Researcher: The target is a DUF2294 domain-containing protein from Solirubrobacterales.

Target sequence: MRSAISQAIVRIHAEYYGKGATQAKTYVWDNLVVTVLRDVLTVAERTLIEVDRADTVRDVRAKFQFSLEPTFRAAVERLTGRRVHSFMSQVDPGNGCGVEVFVLEPLAQGNDDDGPAAA

Starting minibinder: MKFKELLKSLTVDDAVFLFYSKNKDELAYNAEKVLKKHVKKHGDDKELKKAFEKFYKILLKKFQ

Co-folded model of the target and the binder:
């Protein structure tokens, strides 16, 4: 499961950002899924960093990541069989690292219980 | 406008359009829009066009 999530996230990066990562590791703890990626920056992004625009690269990634949220959610939901409650994504342009964080719906208490007549 | 000046002048929106175009055709369309915007703001000169062409070649590398 963790390896499959890492592979899916790297594939999304390659397809939509134009560069995957050279390393990816996924951690799972209760309802928390975290994928850490290394070497995520494209040549164009590194070119901006070279002219002291690392903050712009961060903002560009953050803005584009909102458009990819459904794609990231779908991959994790398919591989875990659980719904994603929250998605958070960030890049560290200075070190070329990225992180994708998924907070899954809790299993035990049925937070998606939609029964106003029953409850 | 020289290459470094061009890179420093890109807005976040311009960079999103340029960096994450889905294919070569979309990149060409988005690049033309961003270039026209820069020409309108900074004047149409050969240095600006040269700098933009250099950056355009870098952007194309994602499709290779």
């Amino acid at each position: 499961m963790r390896s499959a999530i890492s592979q899916a996230i790297v594939r999304i990066h390659a397809e939509y950002y134009g560069k995957g990562a050279t390393q990816a590791k996924t951690y799972v703890w209760d309802n928390l899924v975290v994928t850490v990626l290394r070497d995520v920056l494209t040549v164009a992004e590194r070119t901006l960093i070279e002219v002291d625009r690392a903050d712009t690269v961060r903002d560009v990634r953050a803005k584009f990541q909102f458009s990819l949220e459904p794609t990231f959610r779908a991959a994790v939901e398919r591989l875990t069989g659980r719904r994603v409650h929250s998605f958070m994504s960030q890049v560290d342009p200075g070190n070329g690292c990225g992180v994708e964080v998924f907070v899954l719906e809790p299993l035990a208490q049925g937070n998606d219980d939609d029964g106003p007549a029953a409850a | 406008m020289k290459f470094k000046e061009l890179l420093k002048s890109l807005t976040v929106d311009d960079a999103v359009f340029l960096f994450y175009s889905k294919n070569k055709d979309e990149l060409a369309y988005n690049a033309e829009k961003v270039l026209k915007k820069h020409v309108k703001k900074h004047g149409d000169d050969k240095e600006l066009k040269k700098a933009f062409e250099k950056f355009y070649k870098i952007l194309l590398k994602k499709f290779q």

Modeller: All structures and binding outcomes here are computed, not measured.

Researcher: The first trial makes the binder edits K8Y and D13N. K8, in helix 1, touches the target's V51 and hydrogen-bonds through its backbone to R53, while D13, in helix 2, forms a salt bridge with target K63. Should I worry about binding?

Modeller: Yes, it is predicted to worsen greatly, so the start remains the working design. Y8 keeps the R53 bond, rests against that residue and bonds to V51's backbone, but N13 hardly reaches K63. Binder Y20 also loses its hydrogen bond to target E45. The missing charge pair may be costly, though neither edit is tested alone.

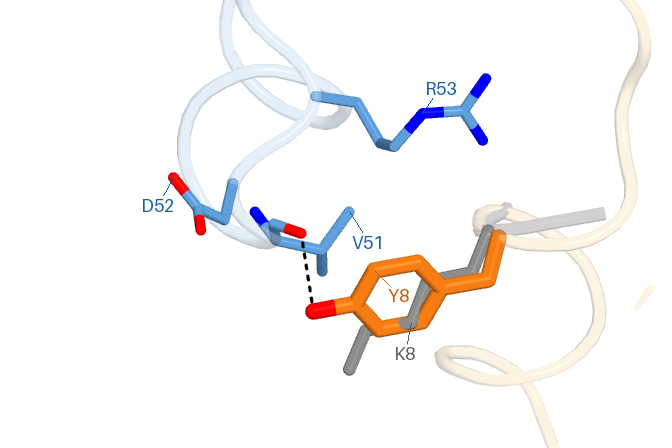
K8Y near target V51, D52 and R53, with the old side chain gray, the new one orange and target residues blue. The close-ups each come from a single predicted structure, whose polar contacts are dashed; a bond that most other predictions lack is treated as absent in the text.

Researcher: Next come A15L and F17D in helix 2. A15 only grazes target V60, and F17 has no lasting target contact. Is this variant a weaker or stronger partner?

Modeller: Stronger, by prediction, and it becomes the working design. L15 nestles against the target's L48 and V60, while D17 stays off the interface. Leucine plausibly fills a hydrophobic space that alanine leaves open, outweighing some contacts lost by binder Y20, but D17 could contribute too.

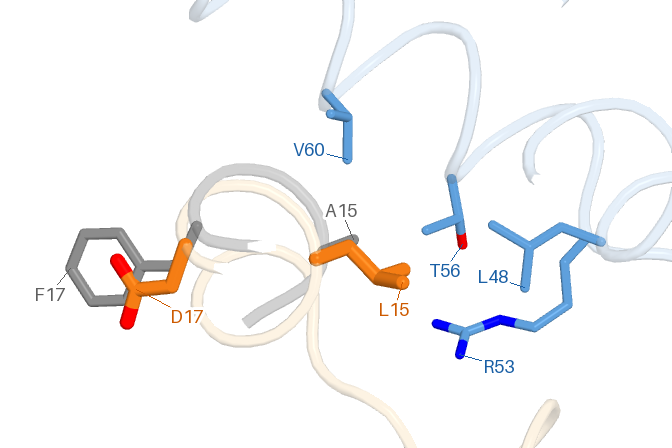
A15L and F17D, with target L48, R53, T56 and V60.

Researcher: Do L15M and F55I improve binding? L15 lies against target L48 and V60, and F55, in helix 4, against target A44.

Modeller: No, predicted binding is far worse, and both are dropped. The complex cannot be modelled reliably, so there are no trustworthy contacts to explain why.

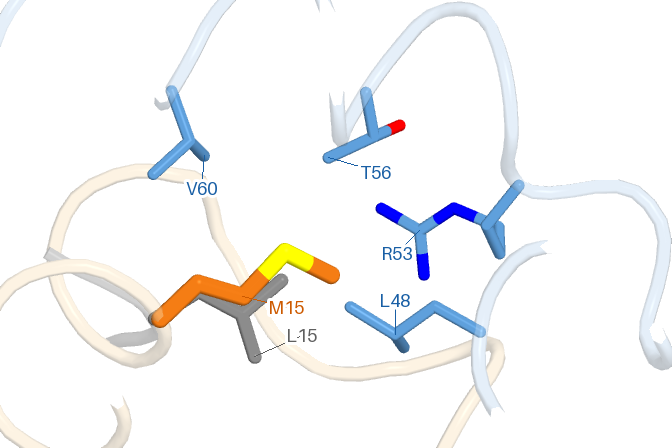
L15M, with target L48, R53, T56 and V60.

Researcher: Is the interaction likely to be reinforced by E53K, at a helix 4 position with no regular target contact?

Modeller: No, it is expected to stay much as it is, and the edit is not kept. The lysine finds no partner either, so the target probably feels little of the charge reversal.

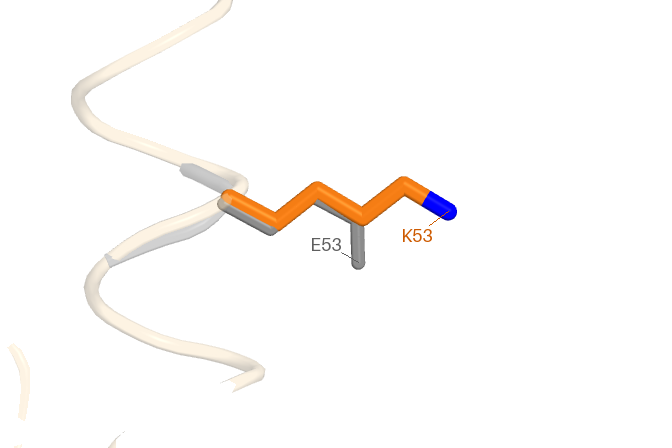
E53K, with no target residue close enough to draw.

Researcher: D25K reverses a charge in helix 3, also off the interface. Could that wreck binding?

Modeller: No, the prediction leaves binding about the same. The new lysine is likewise out of contact, which may be why. The working design keeps D25.

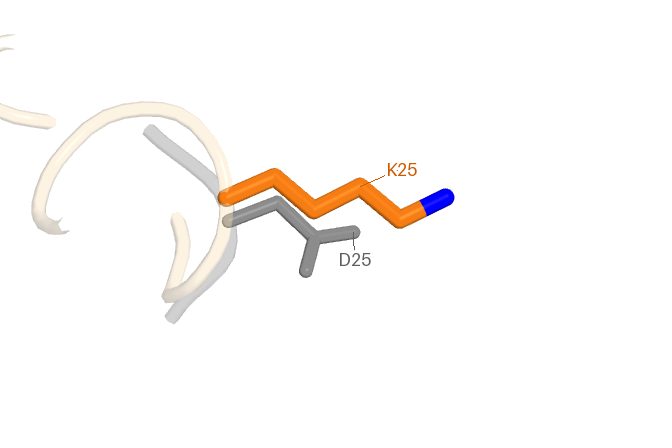
D25K, with no target residue near enough to show.

Researcher: F19L shrinks a helix 2 residue that touches target A44, E45, L48, V60 and F64. Does that make a weaker or stronger partner?

Modeller: A stronger one, the prediction suggests, and L19 is carried forward. It contacts only A44, E45 and L48, but its binder neighbour Y20 regains target Y17 and V60 and the hydrogen bond to E45. The smaller side chain may give that tyrosine room to settle, so an edit should be judged by its neighbours' contacts too.

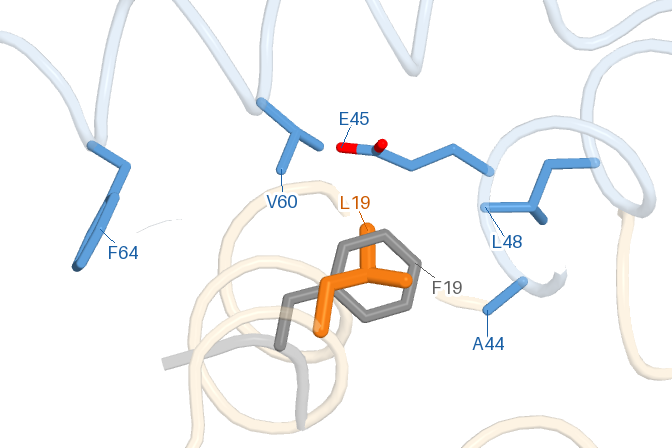
F19L, with target A44, E45, L48, V60 and F64.

Researcher: Binder K4, in helix 1, leans on target V51. Does K4R make it bind better?

Modeller: No, computed binding stays about level, so K4 remains. Arginine keeps V51 and adds a salt bridge to target D52. Such a pair may gain little if water already solvates both charges well.

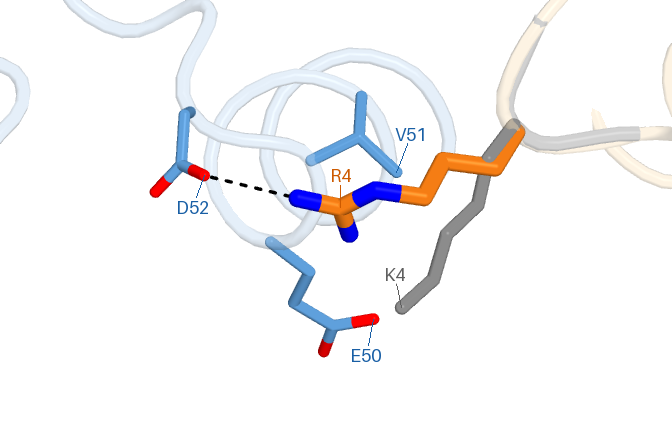
K4R, with target E50, V51 and D52.

Researcher: N23D alters a binder loop residue that makes no persistent target contact. Is it likely to reinforce the interaction?

Modeller: No, the modelled interaction is essentially unchanged, and N23 stays. Aspartate also sits clear of the target, presumably leaving its charge nothing to act on there.

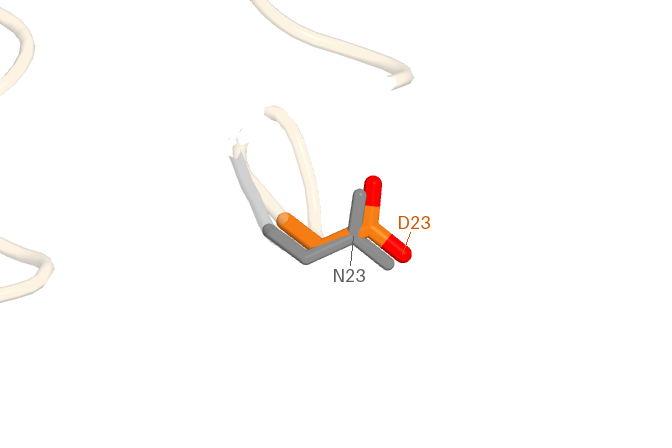
N23D, with no target residue within drawing range.

Researcher: L59W and K62Y put aromatic rings in helix 4, where L59 brushes target A44 and K62 rests on target G18. Should I be concerned?

Modeller: Yes, binding is predicted to fall sharply, and neither is kept. Yet W59 reaches target A44 and L48, while Y62 touches target G18 and T42 and bonds to the backbone of G18 and K19. Binder F55 loses A44, and binder K61 loses target V43. The added bulk might displace the helix, but the contacts don't readily explain so large a drop.

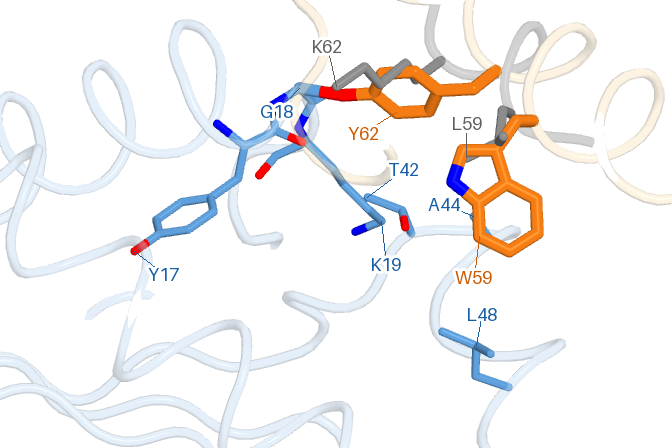
K62Y and L59W, with target Y17, G18, K19, T42, A44 and L48.

Researcher: Binder Y20, in helix 2, sits against target Y17, E45, V60 and F64 and hydrogen-bonds to E45 and R61. Is Y20D a weaker or stronger partner?

Modeller: Much weaker in the prediction, so Y20 stays. The binder adopts a different pose, with D20 forming a salt bridge to target K25 and a hydrogen bond to target Y27. Aspartate probably cannot replace a ring that combines hydrophobic packing with a polar tip, and E45 may repel it.

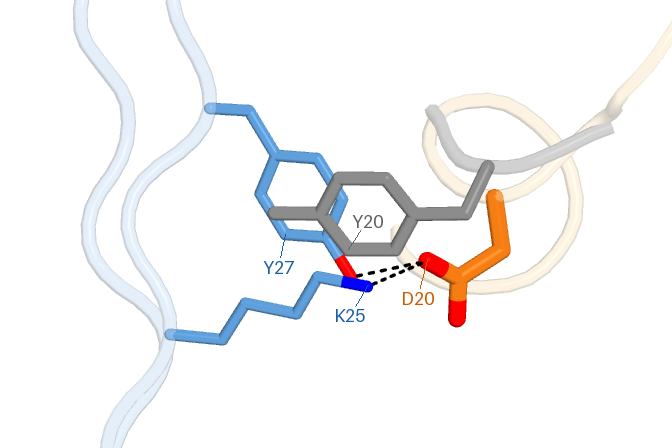
Y20D, with the old binder laid onto the new pose and target K25 and Y27 drawn.

Researcher: Do K8Q and L15V help binding? K8's backbone bonds to target R53, and L15 contacts target L48 and V60.

Modeller: No, the pair is expected to bind far worse and is discarded. Q8 keeps the R53 bond and adds packing and a hydrogen bond with target V51. V15 touches target T56 and V60 but misses L48, which binder L7 also loses. Valine may be too short, although its effect can't be separated from the glutamine's.

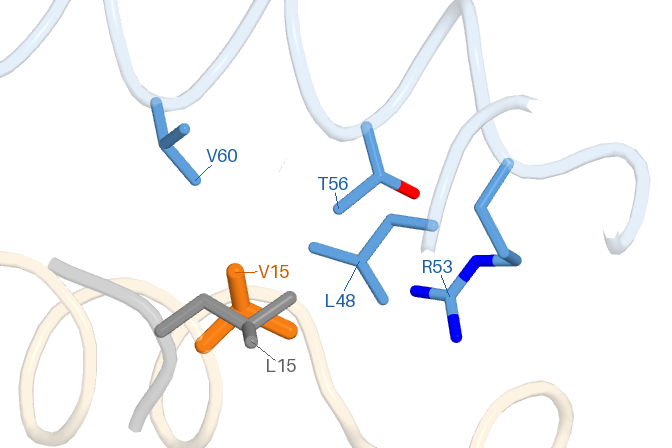
L15V, with target L48, R53, T56 and V60.

Researcher: Binder F55 rests on target A44. Is F55W likely to strengthen the interaction?

Modeller: No, it is predicted to remain about as it is, and F55 is retained. Tryptophan spreads across target A44, T47 and L48, so covering more of this patch seems to bring no benefit in itself.

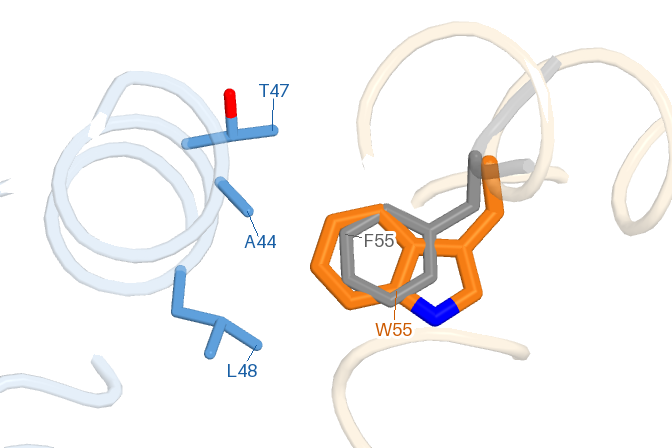
F55W, with target A44, T47 and L48.

Researcher: V16I enlarges a helix 2 residue lying against target V60, K63 and F64. Is binding at risk?

Modeller: No, modelled binding hardly moves, and the working design keeps V16. Isoleucine holds V60 and K63 but not F64. The two branched hydrophobic side chains appear to do a similar job.

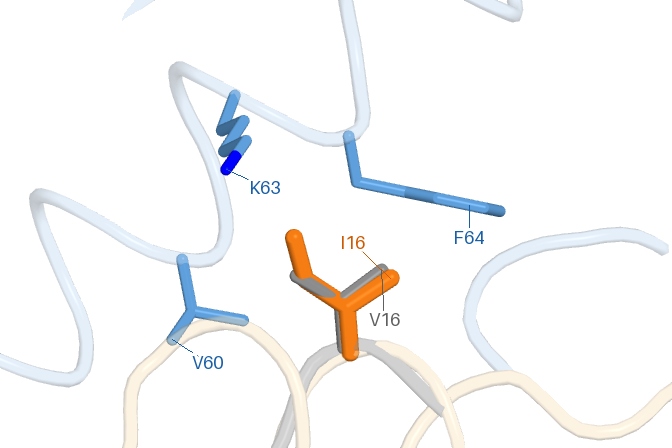
V16I, with target V60, K63 and F64.

Researcher: F55L removes the binder ring that touches target A44. Is the result weaker or stronger?

Modeller: Weaker, as computed, so it is set aside. Leucine makes no sustained target contact, and binder K61 loses target V43. A larger residue may help seat helix 4, which would fit tryptophan being tolerated.

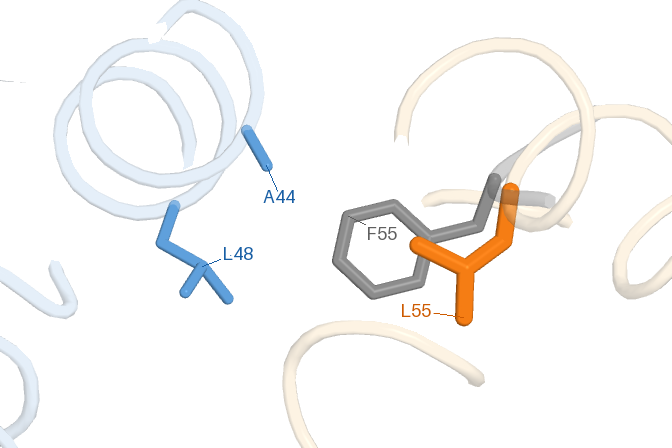
F55L, with target A44 and L48.

Researcher: T11S is in a binder loop and N30Y in helix 3, and neither old residue engages the target. Do they improve binding?

Modeller: Yes, predicted binding goes up, and both join the working design. Neither new residue engages the target either. Binder V12 regains target D59 while binder F55 loses target A44, which doesn't explain the gain or show which edit matters.

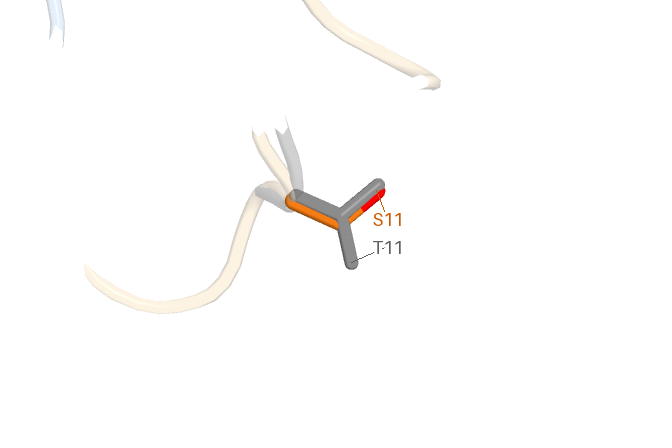
T11S, with no target residue close enough to appear.

Researcher: L15A and L19F restore two starting residues. L15 now touches target L48, and L19 touches target A44, E45 and L48. Is the interaction likely to be reinforced?

Modeller: No, it is predicted to be badly undermined, so both leucines stay. A15 merely skims target V60, F19 keeps the same three partners, and binder Y20 loses its packing against E45. A gap at 15 and crowding at 19 could both contribute.

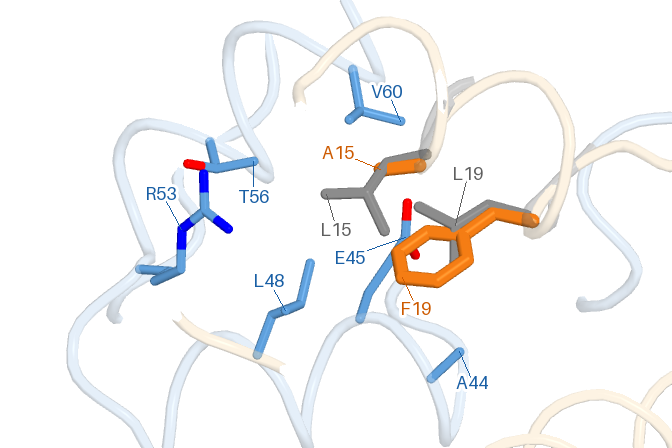
L19F and L15A, with target A44, E45, L48, R53, T56 and V60.

Researcher: L19P replaces that same leucine over target A44, E45 and L48. Should I worry?

Modeller: Yes, a large loss of binding is expected, and the edit is rejected. Proline gives up all three contacts and only grazes target Y17. Lacking a backbone amide hydrogen, it probably also distorts helix 2 right beside binder Y20.

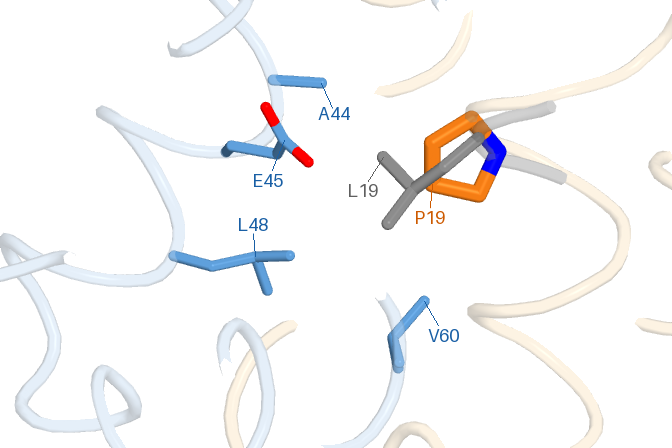
L19P, with target A44, E45, L48 and V60.

Researcher: And L15A alone, replacing the leucine against target L48: a weaker or stronger partner?

Modeller: Weaker, by prediction, so L15 remains. Alanine scarcely reaches target T56 and V60 and misses L48, though binder L19 picks up V60. This isolates the value of leucine at 15, likely its reach. The drop is smaller than with L19F included, suggesting that phenylalanine adds its own penalty.

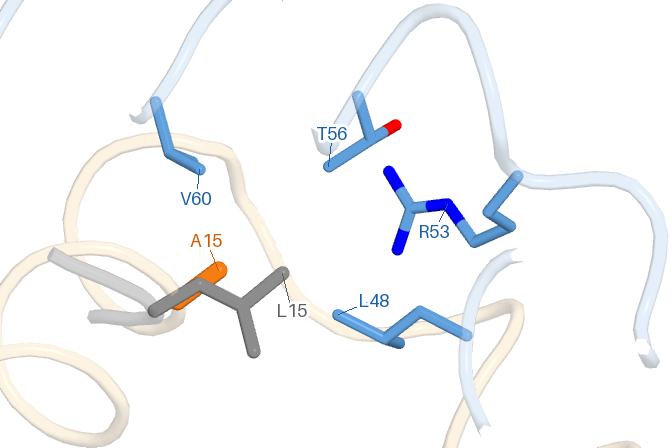
L15A, with target L48, R53, T56 and V60.

Researcher: Which design is best overall?

Modeller: The one carrying T11S, A15L, F17D, F19L and N30Y. It is predicted to bind far better than the start, with a confidently modelled interface.

Final sequence: MKFKELLKSLSVDDLVDLLYSKNKDELAYYAEKVLKKHVKKHGDDKELKKAFEKFYKILLKKFQ

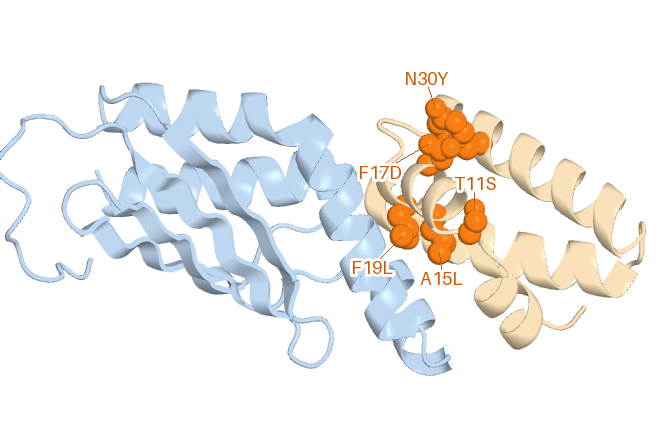
The whole final complex, with the target pale blue, the binder pale orange and side chains that differ from the start as orange spheres.

Researcher: What does this target want from a binder?

Modeller: The predictions favor a hydrophobic face on helix 2 with carefully sized side chains. That means leucine at 15 to reach target L48, valine or isoleucine at 16 against target V60 and K63, and leucine at 19 over target A44, E45 and L48. Tyrosine at 20 fits among the target's Y17, V60 and F64 while bonding to E45 and R61.

Around that core, binder V12 meets target D59 and V60, and binder D13 pairs with target K63. Binder F3, K4 and L7 cover target T47, L48 and V51, and the backbone at binder positions 7, 8 and 10 bonds to target R53. In helix 4, I58, K61 and K62 meet the target's V43, A44 and G18, and an aromatic residue is favored at 55. Most of these outer positions are not tested individually.

The predictions argue against alanine at 15, phenylalanine or proline at 19, aspartate at 20 and leucine at 55. Neutralizing D13, putting valine or methionine at 15, and adding aromatics at 59 and 62 also look risky, though only paired edits show it. Single charge changes away from the interface do little, and extra contacts alone do not ensure better predicted binding.